The starting design was a nanobody (VHH) directed against a sulfurtransferase from Cytophagales, and it had no confidently predicted position on that target. All structures and binding effects described here are a model's computed estimates, plausible but never measured.

Target sequence, possibly a single domain of the protein: MSTHTYTDITLPELEELRNQPHTAIVDVRDEWEFDEFNIGGLNIPLPDIRARKAEILPYQTLIVICTNGVRSRVAAKDLRRQAEFQDQTIYHLHGGIIEAVD

Starting nanobody: QVQLQESGGGLVQSGGSLRLSCAASRNISSILAMGWYRQAPGNQRELVASIFYVGSTRYVDSVKGRFTISRDIAENTVYLQMNSLNPEDTAVYYCKGYVIRGGDIVSYWGKGTQVTVSS

Modelled complex:
Amino acid sequence: MSTHTYTDITLPELEELRNQPHTAIVDVRDEWEFDEFNIGGLNIPLPDIRARKAEILPYQTLIVICTNGVRSRVAAKDLRRQAEFQDQTIYHLHGGIIEAVD
Amino acid sequence: QVQLQESGGGLVQSGGSLRLSCAASRNISSILAMGWYRQAPGNQRELVASIFYVGSTRYVDSVKGRFTISRDIAENTVYLQMNSLNPEDTAVYYCKGYVIRGGDIVSYWGKGTQVTVSS
């Protein structure tokens, strides 16, 4: 059985991929974190991902991010296991927004 | 701590240009992001442009094509080139820096520089 997992990417790869058609960045941090600082995309806090999946279903490619990669890995795994997301490409920003600085 | 000092504000006629500078007290390549914000009288402070550590940039829609954020790592300085200015761009412009402290993103503000665009 081939795995329908997500693919870890780097921030430079994210910057190239985000410009592709039907692609969305999904930032799963809390709203206050996104309001303070973000790199764009959609903000859907991790606890709300399942309830708000209609907002991301139209995209063919999802790039899931958070501060350090922990919440976003949980979200990426959860989305991949849902029947509605079996055909999408799911990328995960390895180490999150802060990885590339330290 | 990061200390930020803005300069380059002033009075300019509509259609003109200004270049704002933000000098940082530490190497800007170690800062997660730098951004420019502005606040007009009676309004909330709003993001104008930001530059991420890898060099990628982001702009609010109202300034796209007119403003350019850039950095000079050797001079520890971030710039905002503002072209085709109009009176709605009148505001105090603030530099903001984002650093990582203990796994969290923490921010620091500059003191601001006034930009006034006359008709």

Residues are numbered sequentially along each chain, rather than by an antibody scheme. Edits were always made in the binder, on the best design so far, called the reference.

The first design combined F52W in CDR2 with I105V in CDR3. With the reference unplaced, neither old residue had assignable contacts. The modelled interface deteriorated. Enlarging the aromatic ring and shortening the aliphatic side chain left the binder without a reliable pose, so there were no contacts to explain the loss.

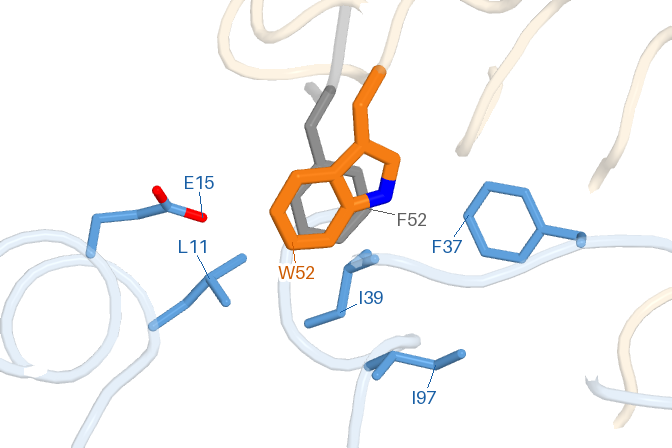
Close-up of F52W near target L11, E15, F37, I39 and I97, with the old side chain in gray, the new one in orange and target residues in blue. These views use one predicted model apiece and draw its polar contacts as dashes; the description keeps to bonds found in a majority of the models.

L32I moved a side-chain branch closer to the backbone in CDR1, where the leucine likewise had no known partners. The result was a predicted loss. The pose remained uncertain and offered no structural explanation, and the starting design stayed the reference.

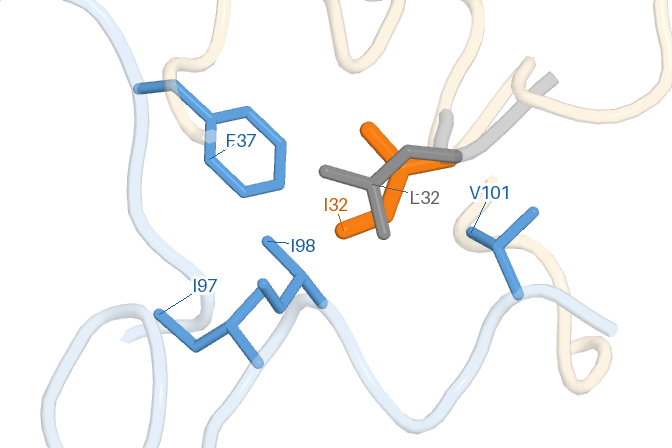
Close-up of L32I with target F37, I97, I98 and V101.

The next design paired A33G in CDR1 with Y98F in CDR3, removing a methyl and a hydroxyl group from residues with no defined contacts. The modelled interface improved, and both edits were carried forward. The binder now had a pose, in which its F98 packed against F37 in a target loop while its G33 made no consistent contact. A nonpolar ring plausibly suited this aromatic partner, although the comparison did not separate the two edits.

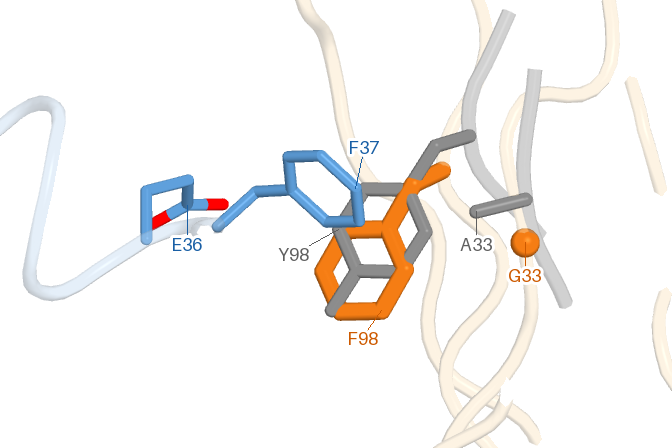
Close-up of Y98F and A33G with target E36 and F37.

F98Y restored the hydroxyl to the ring lying against target F37, leaving binder G33 in place. The modelled interaction got weaker. The tyrosine still packed on F37, so the hydroxyl may have been costly to bury without a good hydrogen-bonding partner. This isolated a preference for phenylalanine, which was retained. That a pose survived at all suggested that A33G had also contributed.

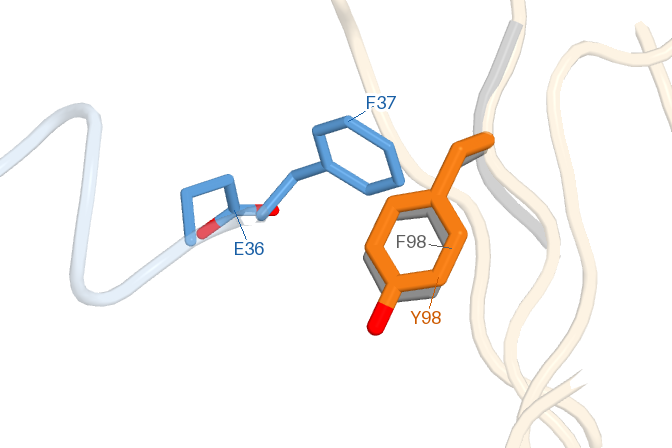
Close-up of F98Y with target E36 and F37.

L32F and G103E were then tested together. Binder L32 had nestled against target F37, I97 and V101, while G103, in CDR3, had only grazed target T67 and I98. A large predicted loss followed, and the design was set aside. The binder could no longer be placed reliably. Phenylalanine may have crowded the hydrophobic patch, or glutamate may have brought an unpaired charge too close to it.

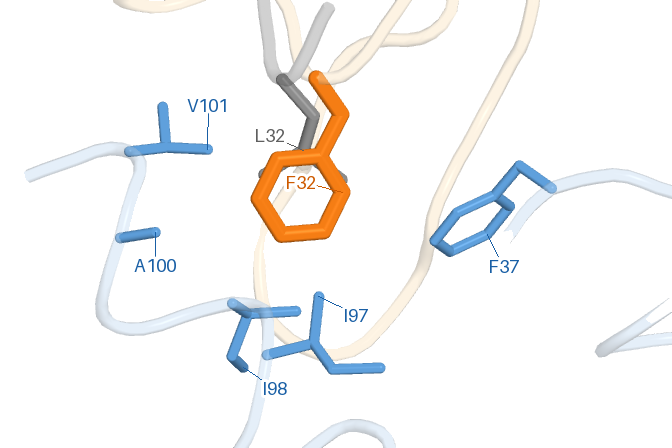
Close-up of L32F with target F37, I97, I98, A100 and V101.

Another design combined S29P in CDR1 with G103N. The serine had brushed target V101, and the glycine had lain at the edge of target T67 and I98. The modelled interface was essentially unchanged, and the reference stood. Binder P29 had no lasting contact, while N103 lightly touched target T67, N68 and I98. Such peripheral contacts may have mattered little, or opposing effects may have cancelled.

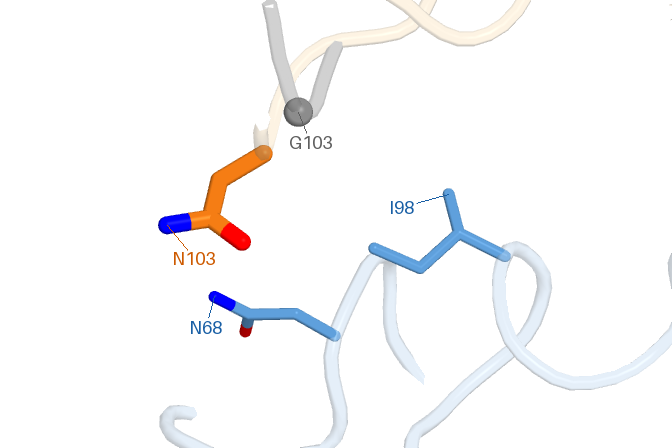
Close-up of G103N with target N68 and I98.

R58E reversed the charge of a CDR2 residue that had hydrogen-bonded to N38 in a target loop. The modelled interaction became much weaker, and the arginine was kept. No dependable pose remained. Glutamate is shorter and cannot donate hydrogen bonds as arginine does, and its negative charge was probably ill suited to a target face that already carried the acidic E15 and E36.

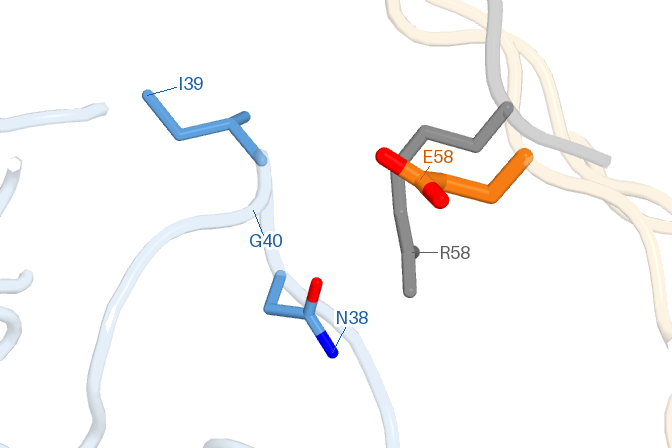
Close-up of R58E with target N38, I39 and G40.

The following design carried I31F in CDR1, together with I100P and G103N in CDR3. Binder I31 had skimmed target V101, I100 had packed against target I98 and V101, and G103 had grazed target T67 and I98. This gave a predicted gain, and all three edits entered the reference. Binder F31 and P100 kept their predecessors' partners, and N103 added a light touch on target N68.

Contacts also changed in CDR2. Binder Y53 now packed on target L11 and hydrogen-bonded to target E15, while binder F52 lost its packing against target L11, I39 and I97. Proline may have stiffened CDR3 while preserving a nonpolar contact, but no single edit could be credited.

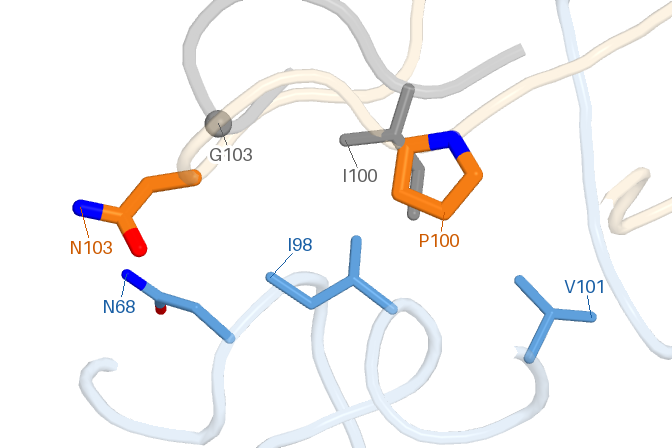
Close-up of I100P and G103N with target N68, I98 and V101.

S29P was next made alone, at a serine still in marginal contact with target V101. The modelled interface deteriorated, and the edit was dropped. Proline kept the faint contact. Elsewhere, binder L32 gained packing on target I98 and binder N103 a hydrogen bond to target N68, but the bond between binder Y53 and target E15 disappeared. A more constrained CDR1 backbone may have altered how the neighbouring loops sat.

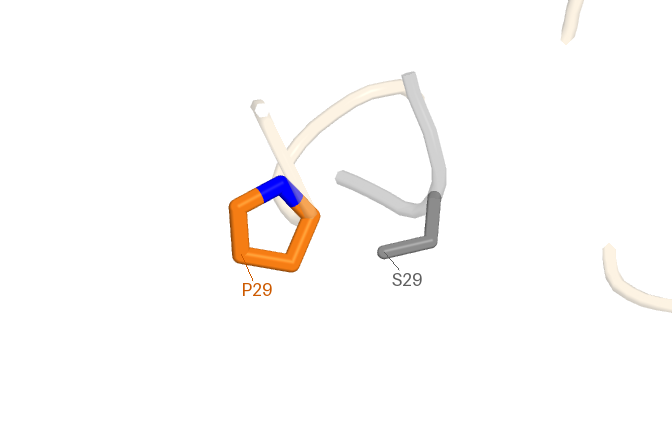
Close-up of S29P, with no target residue near enough to be drawn.

K96N replaced the CDR3 lysine that formed a salt bridge with target E36. There was no appreciable predicted gain or loss, and the reference kept its lysine. The asparagine made no regular contact, and the pose shifted. Binder L32 formed a backbone-to-backbone hydrogen bond with target N38, and binder F52 packed on target D35 and N38. Meanwhile binder Y53 stopped packing on target L11 and A100, as did binder V54 on target E15. The new contacts apparently compensated, so the salt bridge seemed dispensable.

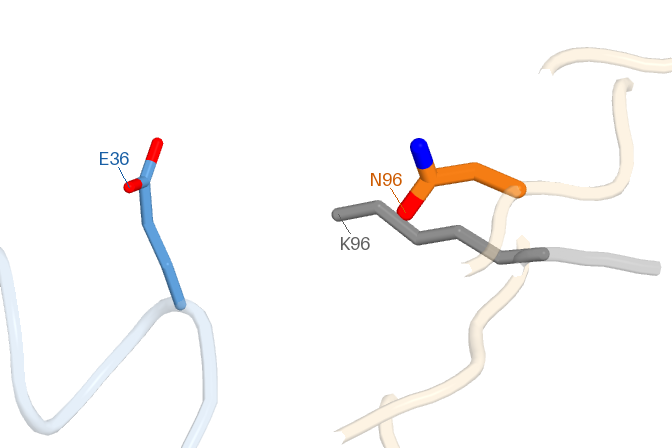
Close-up of K96N with target E36.

N103I put a branched hydrocarbon in place of the amide that had lightly touched target T67, N68 and I98. The modelled interface deteriorated sharply, so the asparagine stayed. The isoleucine grazed only target I98. Binder S50 hydrogen-bonded to the backbone of target D35 and binder F52 packed on target D35 and N38, while binder Y53 and V54 lost their packing on target L11, A100 and E15.

Similar exchanges had been harmless with K96N, so they alone did not explain the loss. Glycine and asparagine both tolerate turn conformations that isoleucine resists, which suggested that the shape of CDR3 was involved.

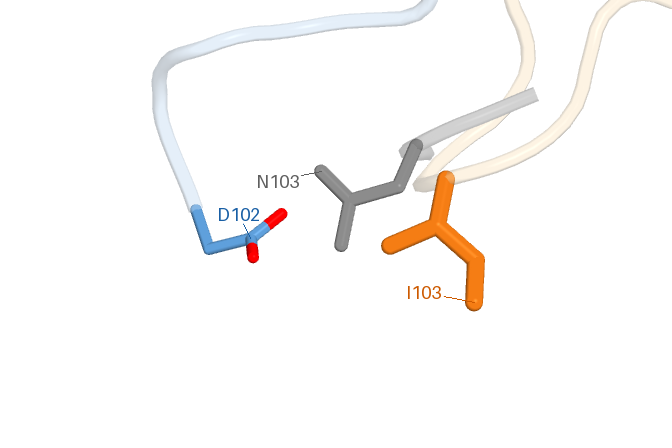
Close-up of N103I with target D102, the old binder laid onto the new pose.

K96L, G102F and D104N were introduced together in CDR3. The lysine had paired with target E36, the glycine had brushed target I98, and the aspartate had brushed target T67 and I98. The modelled interaction weakened, and none of the edits was kept. Neither binder L96 nor F102 held a steady contact, N104 retained the light ones, and binder Y53 lost its hydrogen bond to target E15. Added hydrophobic bulk that found no partner may have been a liability, though the cause could not be assigned to one edit.

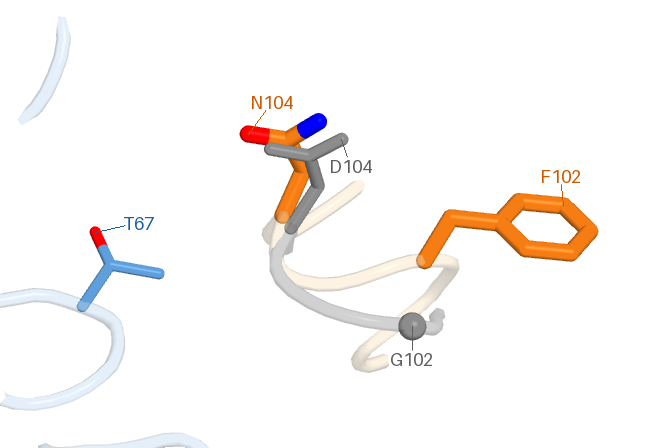
Close-up of D104N and G102F with target T67.

Y53M and F98I exchanged two aromatic residues for nonaromatic ones. Binder Y53 had packed on target L11 and A100 and hydrogen-bonded to E15, while binder F98 had rested against target E36 and F37. The predicted loss was large, and the reference was unchanged. Methionine only skimmed target A100 and V101, and isoleucine packed on F37 alone. New packing of binder V54 on target L11 and a hydrogen bond from binder K96 to the backbone of target E36 did not make up for this. The missing ring surfaces and tyrosine hydroxyl were likely causes, in unknown proportion.

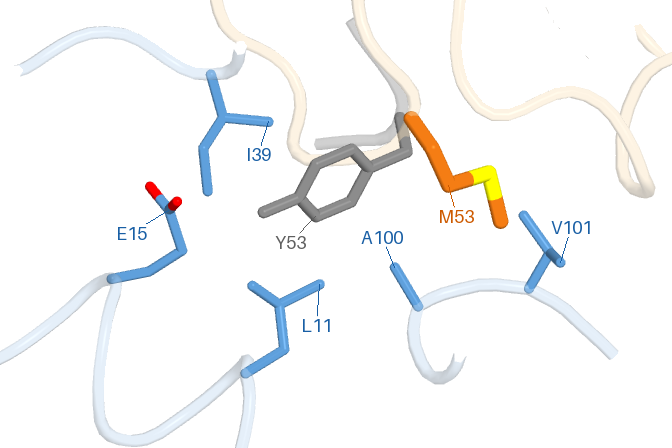
Close-up of Y53M with target L11, E15, I39, A100 and V101.

F52I changed a CDR2 residue whose packing was by then limited to target F37. The modelled interface improved greatly, and this design became the reference. The isoleucine packed against both target F37 and I39, and binder N103 now rested more fully on target N68. A compact, branched side chain probably fitted this hydrophobic stretch of loop better than a broad ring. That reading was consistent with the earlier loss with tryptophan, although F52W had not been tested alone.

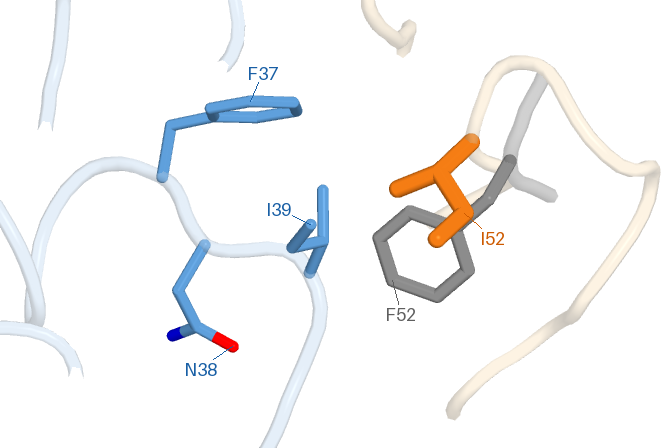
Close-up of F52I with target F37, N38 and I39.

S29P was then made in this background, where the serine again just reached target V101. The modelled interaction got far weaker, and serine was retained. Proline preserved the light contact, and new hydrogen bonds joined binder S56 to target E15 and binder S107 to target E36. These contacts did not explain the result. Any backbone strain from proline evidently depended on context, since the edit had been neutral alongside G103N in an earlier design.

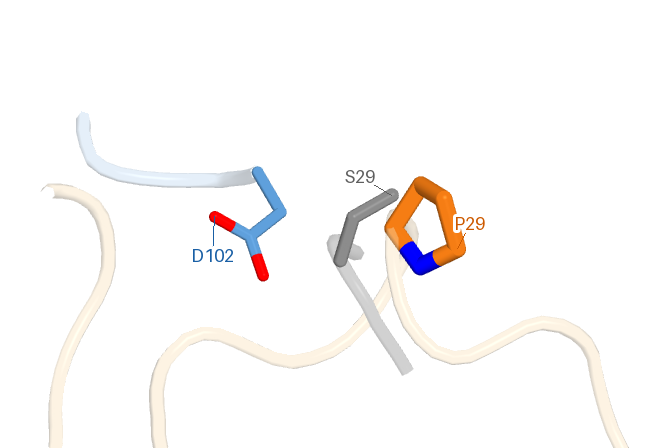
Close-up of S29P with target D102.

V54T in CDR2 was combined with I105V in CDR3. Binder V54 had packed against target E15, and binder I105 against target F37 and T67. The outcome was a substantial predicted loss, and both edits were discarded. Threonine only grazed E15, while valine no longer packed on F37 and merely brushed target T67 and I98. The backbone of binder N103 gained a hydrogen bond to target N68. Each edit removed nonpolar surface, and either or both may have loosened the fit.

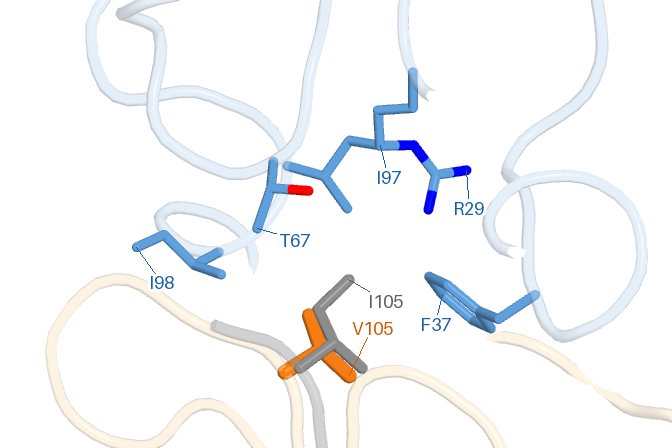
Close-up of I105V with target R29, F37, T67, I97 and I98.

The best design overall was the one produced by F52I, which differed from the start by I31F, A33G, F52I, Y98F, I100P and G103N. Its modelled interface was much improved over the start and was predicted with confidence.

Final nanobody: QVQLQESGGGLVQSGGSLRLSCAASRNISSFLGMGWYRQAPGNQRELVASIIYVGSTRYVDSVKGRFTISRDIAENTVYLQMNSLNPEDTAVYYCKGFVPRGNDIVSYWGKGTQVTVSS

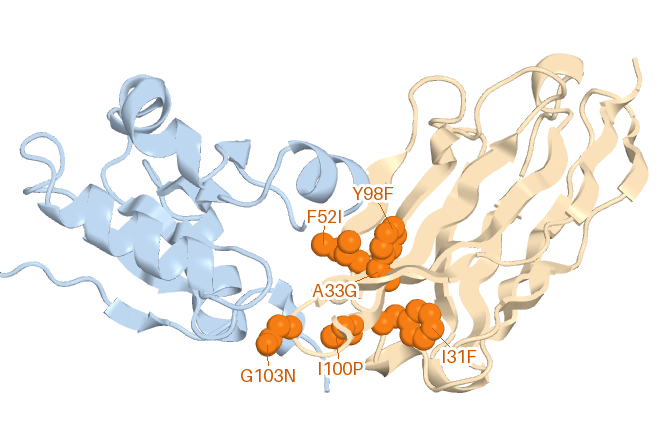
The whole final complex, with the target in pale blue, the binder in pale orange and side chains that differ from the start as orange spheres.

Taken together, the predictions favored close nonpolar packing around target F37, supplied by binder L32, I52, F98 and I105. Single edits supported isoleucine over phenylalanine at binder position 52 and phenylalanine over tyrosine at 98. Binder L32 and P100 covered the adjoining target patch of I97, I98 and V101. On the other side, binder Y53 offered a ring to target L11, I39 and A100 and a hydrogen bond to E15, against which binder V54 also packed.

Among the polar positions, the predictions favored arginine at binder position 58 for target N38 and a turn-compatible asparagine at 103 beside target N68, whereas the salt bridge from binder K96 to target E36 appeared replaceable. They argued against a negative charge at binder position 58, isoleucine at 103 and proline at 29. On the less direct evidence of combined edits, they also discouraged a bulky ring at 32, removal of the rings at 53 and 98, and loss of nonpolar surface at 54 and 105.